# Substitutions in a minibinder against an RNA polymerase sigma subunit

The target is an RNA polymerase sigma subunit from Eubacteriales, one of the proteins that direct bacterial RNA polymerase to promoters.

Target sequence: MKDVQIIELFWQRDETALLEVENKYANYCFAIAWKILMSKEDSEECVNDTWLAAWNTIPPKRPSILSSFLGRITRNFAISNLRKKYAAKRADMYINNMNDILREVEILNQQTIHSLEHEEAEEELVRLLNEFLETLKERDRDIFLRRYWHMDSMEELAKRHDLSESAVKANLFRTRKKLEKIMRKEKYLK

The site is largely helical, with aliphatic and aromatic side chains bordered by charged ones. The binder is a helical miniprotein of 85 residues.

Starting binder sequence: SSFESLFNIIKPYLGEKGKLVELAKEGKLSEEDFEEVKDEVSDVLPNGKERAIEAYKNGDKETLVKLLIKAAAWKYILLAFILLN

Here is the predicted structure of the unmutated complex.
Amino acid sequence: MKDVQIIELFWQRDETALLEVENKYANYCFAIAWKILMSKEDSEECVNDTWLAAWNTIPPKRPSILSSFLGRITRNFAISNLRKKYAAKRADMYINNMNDILREVEILNQQTIHSLEHEEAEEELVRLLNEFLETLKERDRDIFLRRYWHMDSMEELAKRHDLSESAVKANLFRTRKKLEKIMRKEKYLK
Amino acid sequence: SSFESLFNIIKPYLGEKGKLVELAKEGKLSEEDFEEVKDEVSDVLPNGKERAIEAYKNGDKETLVKLLIKAAAWKYILLAFILLN
Repeated sequence: MKDVQIIELFWQRDETALLEVENKYANYCFAIAWKILMSKEDSEECVNDTWLAAWNTIPPKRPSILSSFLGRITRNFAISNLRKKYAAKRADMYINNMNDILREVEILNQQTIHSLEHEEAEEELVRLLNEFLETLKERDRDIFLRRYWHMDSMEELAKRHDLSESAVKANLFRTRKKLEKIMRKEKYLK
Repeated sequence: SSFESLFNIIKPYLGEKGKLVELAKEGKLSEEDFEEVKDEVSDVLPNGKERAIEAYKNGDKETLVKLLIKAAAWKYILLAFILLN
């Protein structure tokens, strides 16, 4: 179902909106909560709370980008949950360490953070990504982009491409290795 | 340009986020739409939020479009690298 149709179900106060948003966005929201909480049960709770928050804010909200709207709500619930579990000072320190870890992983090119303030470095990464995606067969590109952009499950990708789940995992592994080789060649990885 | 080429490749996967890029190109970002722009760029770009605010204040459509495309493209590279480790 298209996002515009889901939003209209919310506006009509049709409770099937909750089923449709869950079917489409549960994996996406779970991944956001999981990165913060690293707990299945707590992440599932944040995802369920996200649906209720969407129900209570649409209407009057009419988000242009439903996925971004839902992701922001989920992130806020995950941070709130983390603060409840830990002293606020300790939780803020954990959140800062999480952001530092993610920044260090972003920085598989440590000097690139300084140069990401420079348009030339960002343009080189855009060019590199463009070349990588152009080298992929259409199926391999679809599997890769859906996995990492939409957080589609192995089961969903397997059904979409008429493959086994192990075949999807093997395909993603090979595609990630291609990206790794390109990044090493361009000095973004050691 | 590499930005236009990359956008054309990933556009089928952006879904409704592609509309955000088009709204930025047309200078039609509402304040609510711009809140979503700030979220999109701040997750992945150094000073992304501040850069987006400055471009929005100045009506600098080209910079907003480039920031959105960079953020969209870079987000999935970062996810792939996290999963490599």

All structures and binding changes described here come from computation, not from laboratory measurement. In the starting complex, binder helix 1 lies against target V126, L129, L133 and L145, while helix 5 meets target L125, F144 and Y148. Both helices touch target W149. Each mutant is compared with the parent sequence, meaning the best design up to that point.

## The periphery: helices 2 and 3

K19→R replaces a helix 2 lysine that has no consistent contact with the target. With this substitution, the predicted hold of the binder on the target is about the same, and the parent sequence is kept. The arginine finds no partner either, although the binder shifts and loses its F81 contact with target L189 and its L83 contact with target Y148. Keeping a positive charge outside the interface probably costs little.

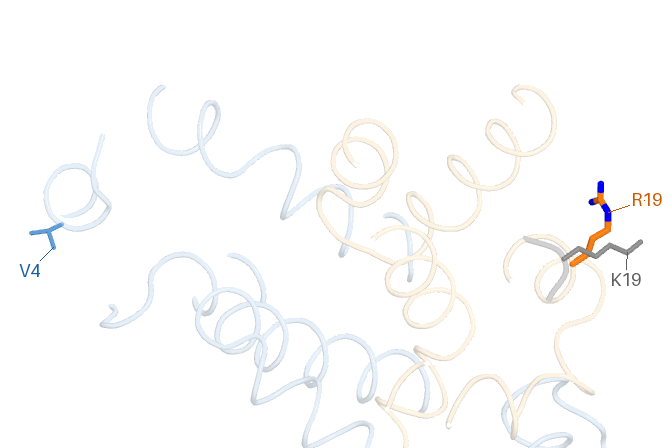
Binder K19→R near target V4, with the old side chain in gray, the new one in orange and target residues in blue. Dashes in these pictures mark polar contacts in a single prediction; the text counts only contacts that most of the models share.

E36→F puts an aromatic ring in helix 3, in place of a glutamate with no regular target partner. The bottom line is poorer predicted binding, and the mutant is set aside. It cannot be placed reliably on the target, so contacts do not explain the loss.

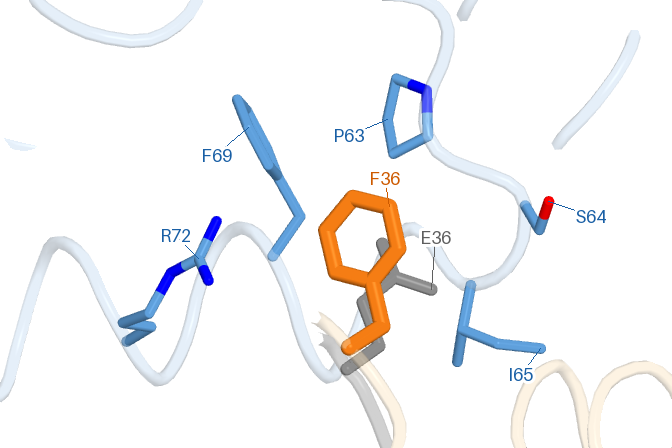
Binder E36→F, laid onto the parent's pose, near target I65, F69 and R72.

E16→K reverses the charge of a helix 2 residue that also lacks a lasting target contact. When it is introduced into the parent sequence, predicted binding is weakened, so E16 stays. The mutant's position on the target is uncertain. A less favorable charge distribution is a possible cause, but no specific contact accounts for the result.

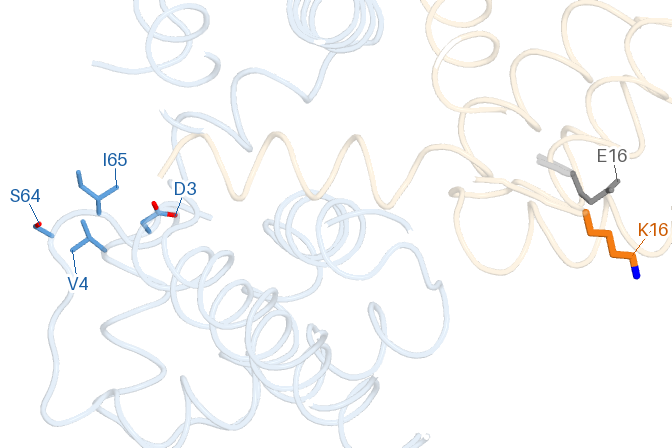
Binder E16→K with target D3, V4, S64 and I65.

## Helix 1 and the hydrophobic center

Y13→H alters a binder tyrosine that hydrogen-bonds to target D142, rests against D142, L145 and R146, and makes a backbone hydrogen bond with target H150. The computed verdict is that this change strongly destabilizes binding, and it is dropped. No dependable complex emerges. Histidine is shorter and less hydrophobic than tyrosine, and probably cannot both cover this patch and reach the aspartate.

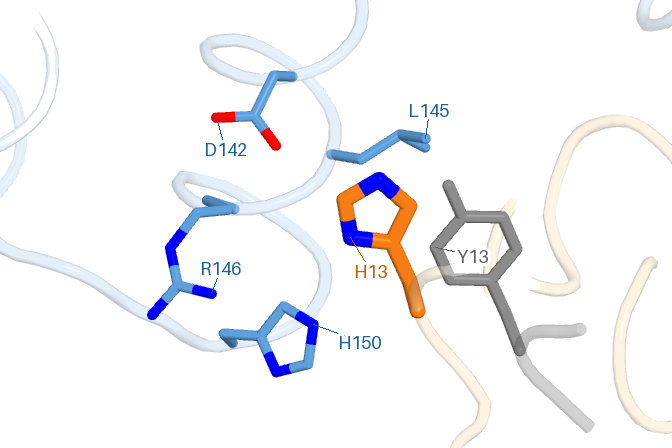
Binder Y13→H with target D142, L145, R146 and H150.

L6→Y + E16→G enlarges a leucine seated against target V126, L129 and N130, and removes the side chain of the peripheral glutamate. The pair is predicted to be highly detrimental and is not kept. The binding arrangement is unresolved. Tyrosine may crowd the leucine's space and glycine may loosen helix 2. Losing binder E16 could also matter in itself, as the lysine mutant suggests, so neither substitution can be singled out.

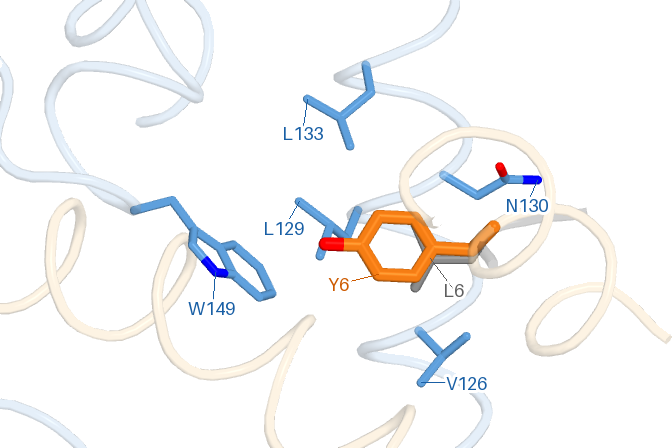
Binder L6→Y, laid onto the parent's pose, among target V126, L129, N130 and L133.

S2→Y + Y13→N changes a serine that touches target R127, together with the tyrosine that bonds to target D142. In the presence of both, modelled binding appears greatly diminished, and the parent sequence stands. The mutant has no trustworthy placement. The loss fits a need for tyrosine's size and reach at binder position 13, although the added bulk at position 2 may contribute.

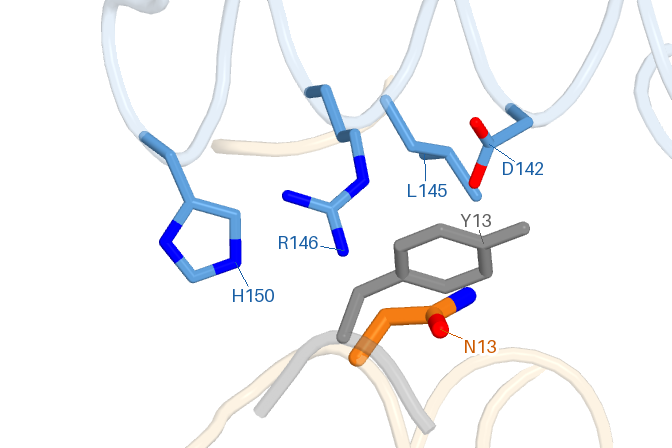
Binder Y13→N, laid onto the parent's pose, with target D142, L145, R146 and H150.

I10→S + I77→Y replaces two isoleucines, the first in helix 1 against target W149 and the second in helix 5 against target L129. With this pair, the binder's predicted hold loosens sharply, and both isoleucines are retained. New contacts cannot be assigned with confidence. Serine may leave a polar gap in the hydrophobic center and tyrosine may overfill it, but their effects are not separated.

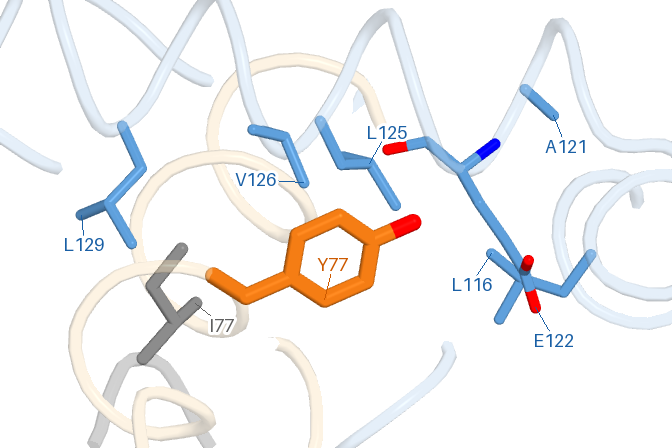
Binder I77→Y, laid onto the parent's pose, near target E122, L125, V126 and L129.

## Along helix 5

L79→N exchanges a leucine lying against target Y148 for a polar residue of similar size. The net result is much improved predicted binding, and this mutant becomes the parent sequence. Binder N79 keeps the Y148 contact, hydrogen-bonds to that residue's backbone and also touches target M151.

The binder shifts as well. Its Y13 gains a backbone hydrogen bond with target W149, its K75 meets the same tryptophan, and its A80 meets target Y148. Binder F81, L83 and L84 lose contact with target M183, Y148 and R176, respectively. The likely advantage is that the amide satisfies a target backbone group, which a leucine side chain cannot do.

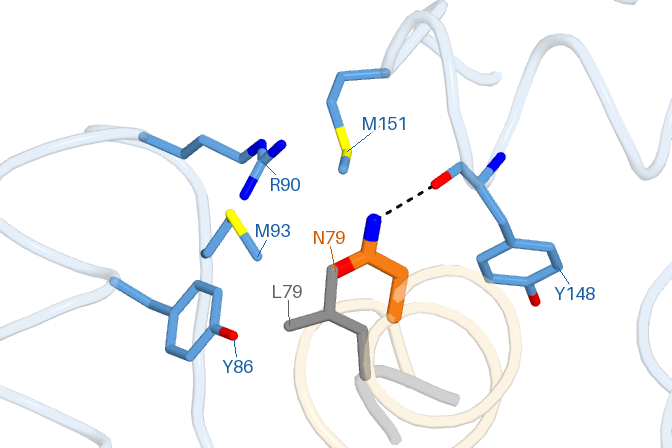
Binder L79→N with target Y148 and M151, the old binder laid onto the new pose.

W74→K replaces a tryptophan that now rests on target M38 and L125. When it is introduced, predicted binding is greatly weakened, and W74 is kept. The lysine forms a salt bridge with target E122, and the shifted binder regains its L83 contact with target Y148. However, binder S5 loses hydrogen bonds to target N130 and E134, and binder Y13 loses its backbone bond with target W149. An ion pair apparently cannot replace the broad nonpolar face of the indole.

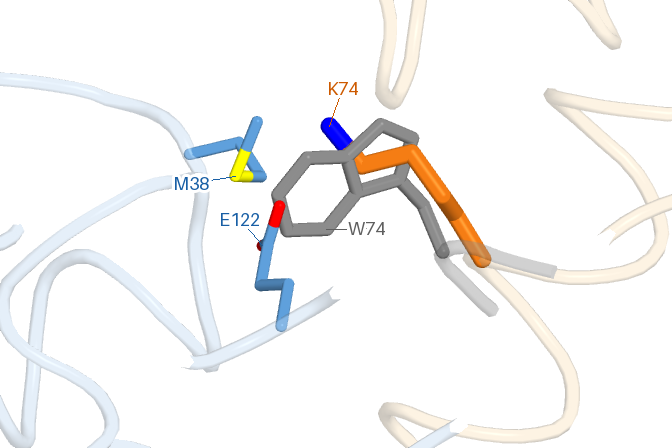
Binder W74→K with target M38 and E122, the old binder laid onto the new pose.

I82→F enlarges a residue near the end of helix 5 that has no persistent target contact. The change is computed to be strongly destabilizing for binding and is discarded. The binder moves, but the phenylalanine gains no regular partner, so the contacts leave this large loss unexplained.

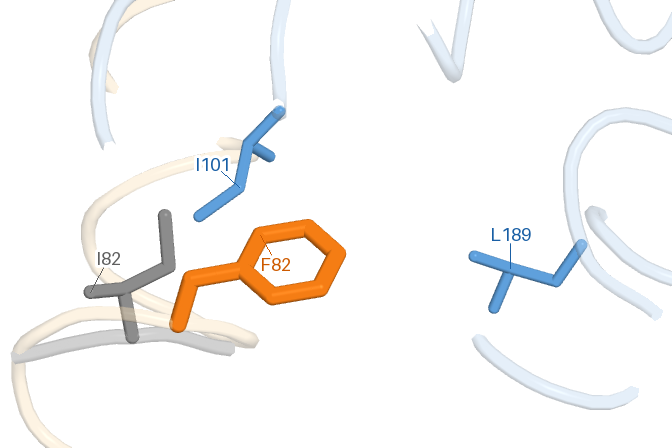
Binder I82→F near target I101 and L189, the old binder laid onto the new pose.

## Around target Y148 and W149

K17→H changes a helix 2 lysine that does not consistently reach the target. This mutant is predicted to be beneficial and is carried forward with N79. The histidine lies against target W149, and the binder settles differently. Its I10 now touches target L145, its Y76 hydrogen-bonds to the L145 backbone, and its L14 makes a backbone hydrogen bond with target W149. A compact ring probably suits the tryptophan better than a flexible, charged chain does at this position.

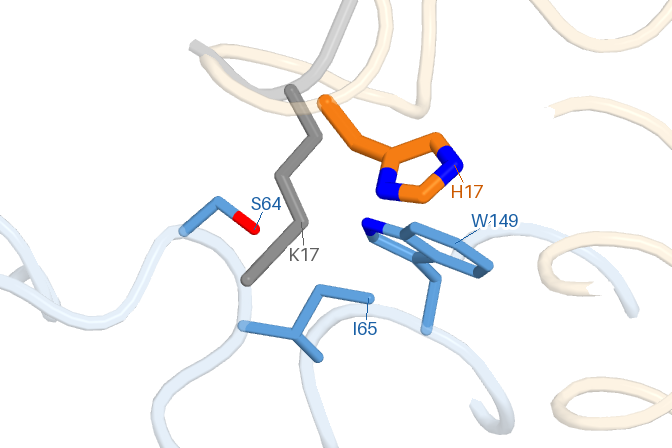
Binder K17→H with target S64, I65 and W149, the old binder laid onto the new pose.

K75→R keeps the charge of a helix 5 residue that leans on target W149. In its presence, modelled binding appears essentially unaffected, so K75 remains. The arginine preserves that contact and hydrogen-bonds to target S68, but it also approaches the positive charge of target R72. Elsewhere, gains include a salt bridge from binder E36 to target K61, and losses include the contact of binder F81 with target L179. These effects may roughly cancel.

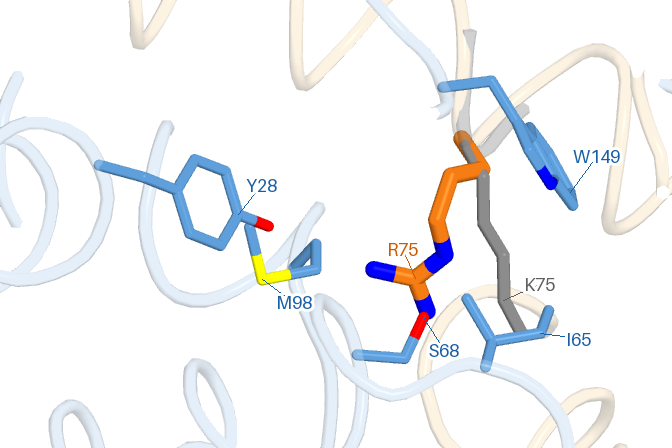
Binder K75→R with target I65, S68 and W149.

A80→V adds two methyl groups to an alanine that sits against target F144 and Y148. With valine, the predicted hold on the target loosens, and alanine is retained. The new side chain meets target L129 and L179 instead. As the binder shifts, its S5 loses the hydrogen bonds to target N130 and E134, and its I10 leaves target L145. A small residue here probably lets helices 1 and 5 seat at the same time.

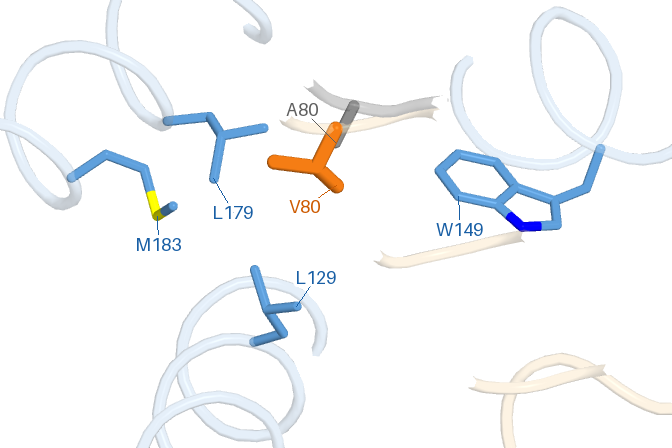
Binder A80→V with target L129, W149, L179 and M183, the old binder laid onto the new pose.

## Helix 3 and the C-terminal tail

D43→A + L84→D removes a helix 3 aspartate that forms a salt bridge with target R72, and places an aspartate in the tail, where the leucine no longer has a stable partner. The bottom line is improved predicted binding, and both substitutions enter the parent sequence. Binder A43 makes no lasting contact. Binder D84 forms salt bridges with target R147 and R176, makes a backbone hydrogen bond with R176, and both touches and hydrogen-bonds to target Y148. A carboxylate paired with two arginines plausibly outweighs the lost bridge, but neither substitution is tested alone.

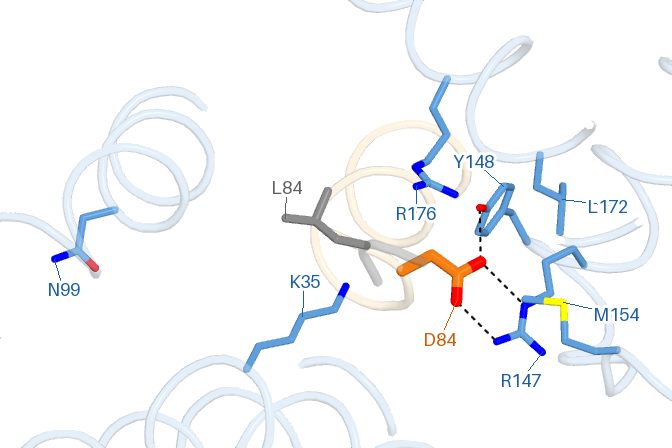
Binder L84→D with target R147, Y148 and R176.

N85→K changes the binder's terminal residue, which only grazes target I101. When it is introduced into the parent sequence, predicted binding is left essentially unchanged, and N85 stays. The lysine merely brushes target N97, which suggests that neither side chain engages enough to matter.

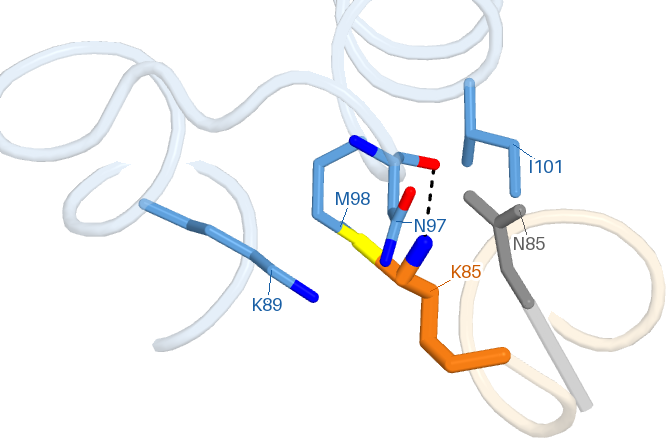
Binder N85→K near target N97 and I101, the old binder laid onto the new pose.

## The interface as a whole

The best design carries K17→H + D43→A + L79→N + L84→D. Its predicted binding is far better than that of the starting binder, and its interface is modelled with confidence.

Final binder sequence: SSFESLFNIIKPYLGEHGKLVELAKEGKLSEEDFEEVKDEVSAVLPNGKERAIEAYKNGDKETLVKLLIKAAAWKYILNAFILDN

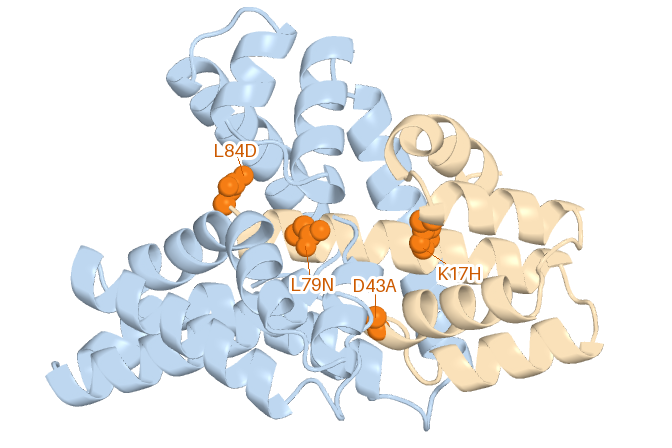
The final complex, with the target in pale blue, the binder in pale orange and the side chains that differ from the start as orange spheres.

The predictions favor a binder that covers the target's hydrophobic surface with two helices. On helix 1, they favor tyrosine at position 13, reaching target D142, with aliphatic L6 and I10 alongside. On helix 5, they favor tryptophan at 74 against target L125 and a small alanine at 80, while binder Y76, I77 and F81 supply further packing. The evidence for positions 6, 10 and 77 comes only from paired substitutions, and positions 76 and 81 are not varied.

Around this center, the predictions favor polar side chains matched to particular partners: an amide at binder position 79 for the target Y148 backbone, a histidine ring at 17 for target W149 and, together with alanine at 43, a carboxylate at 84 for target R147 and R176. They disfavor shortening binder Y13, trading W74 for a charge, or adding bulk at 80 or 82. They also disfavor lysine at 16 and phenylalanine at 36, so a binder position without a target contact is not necessarily free to change.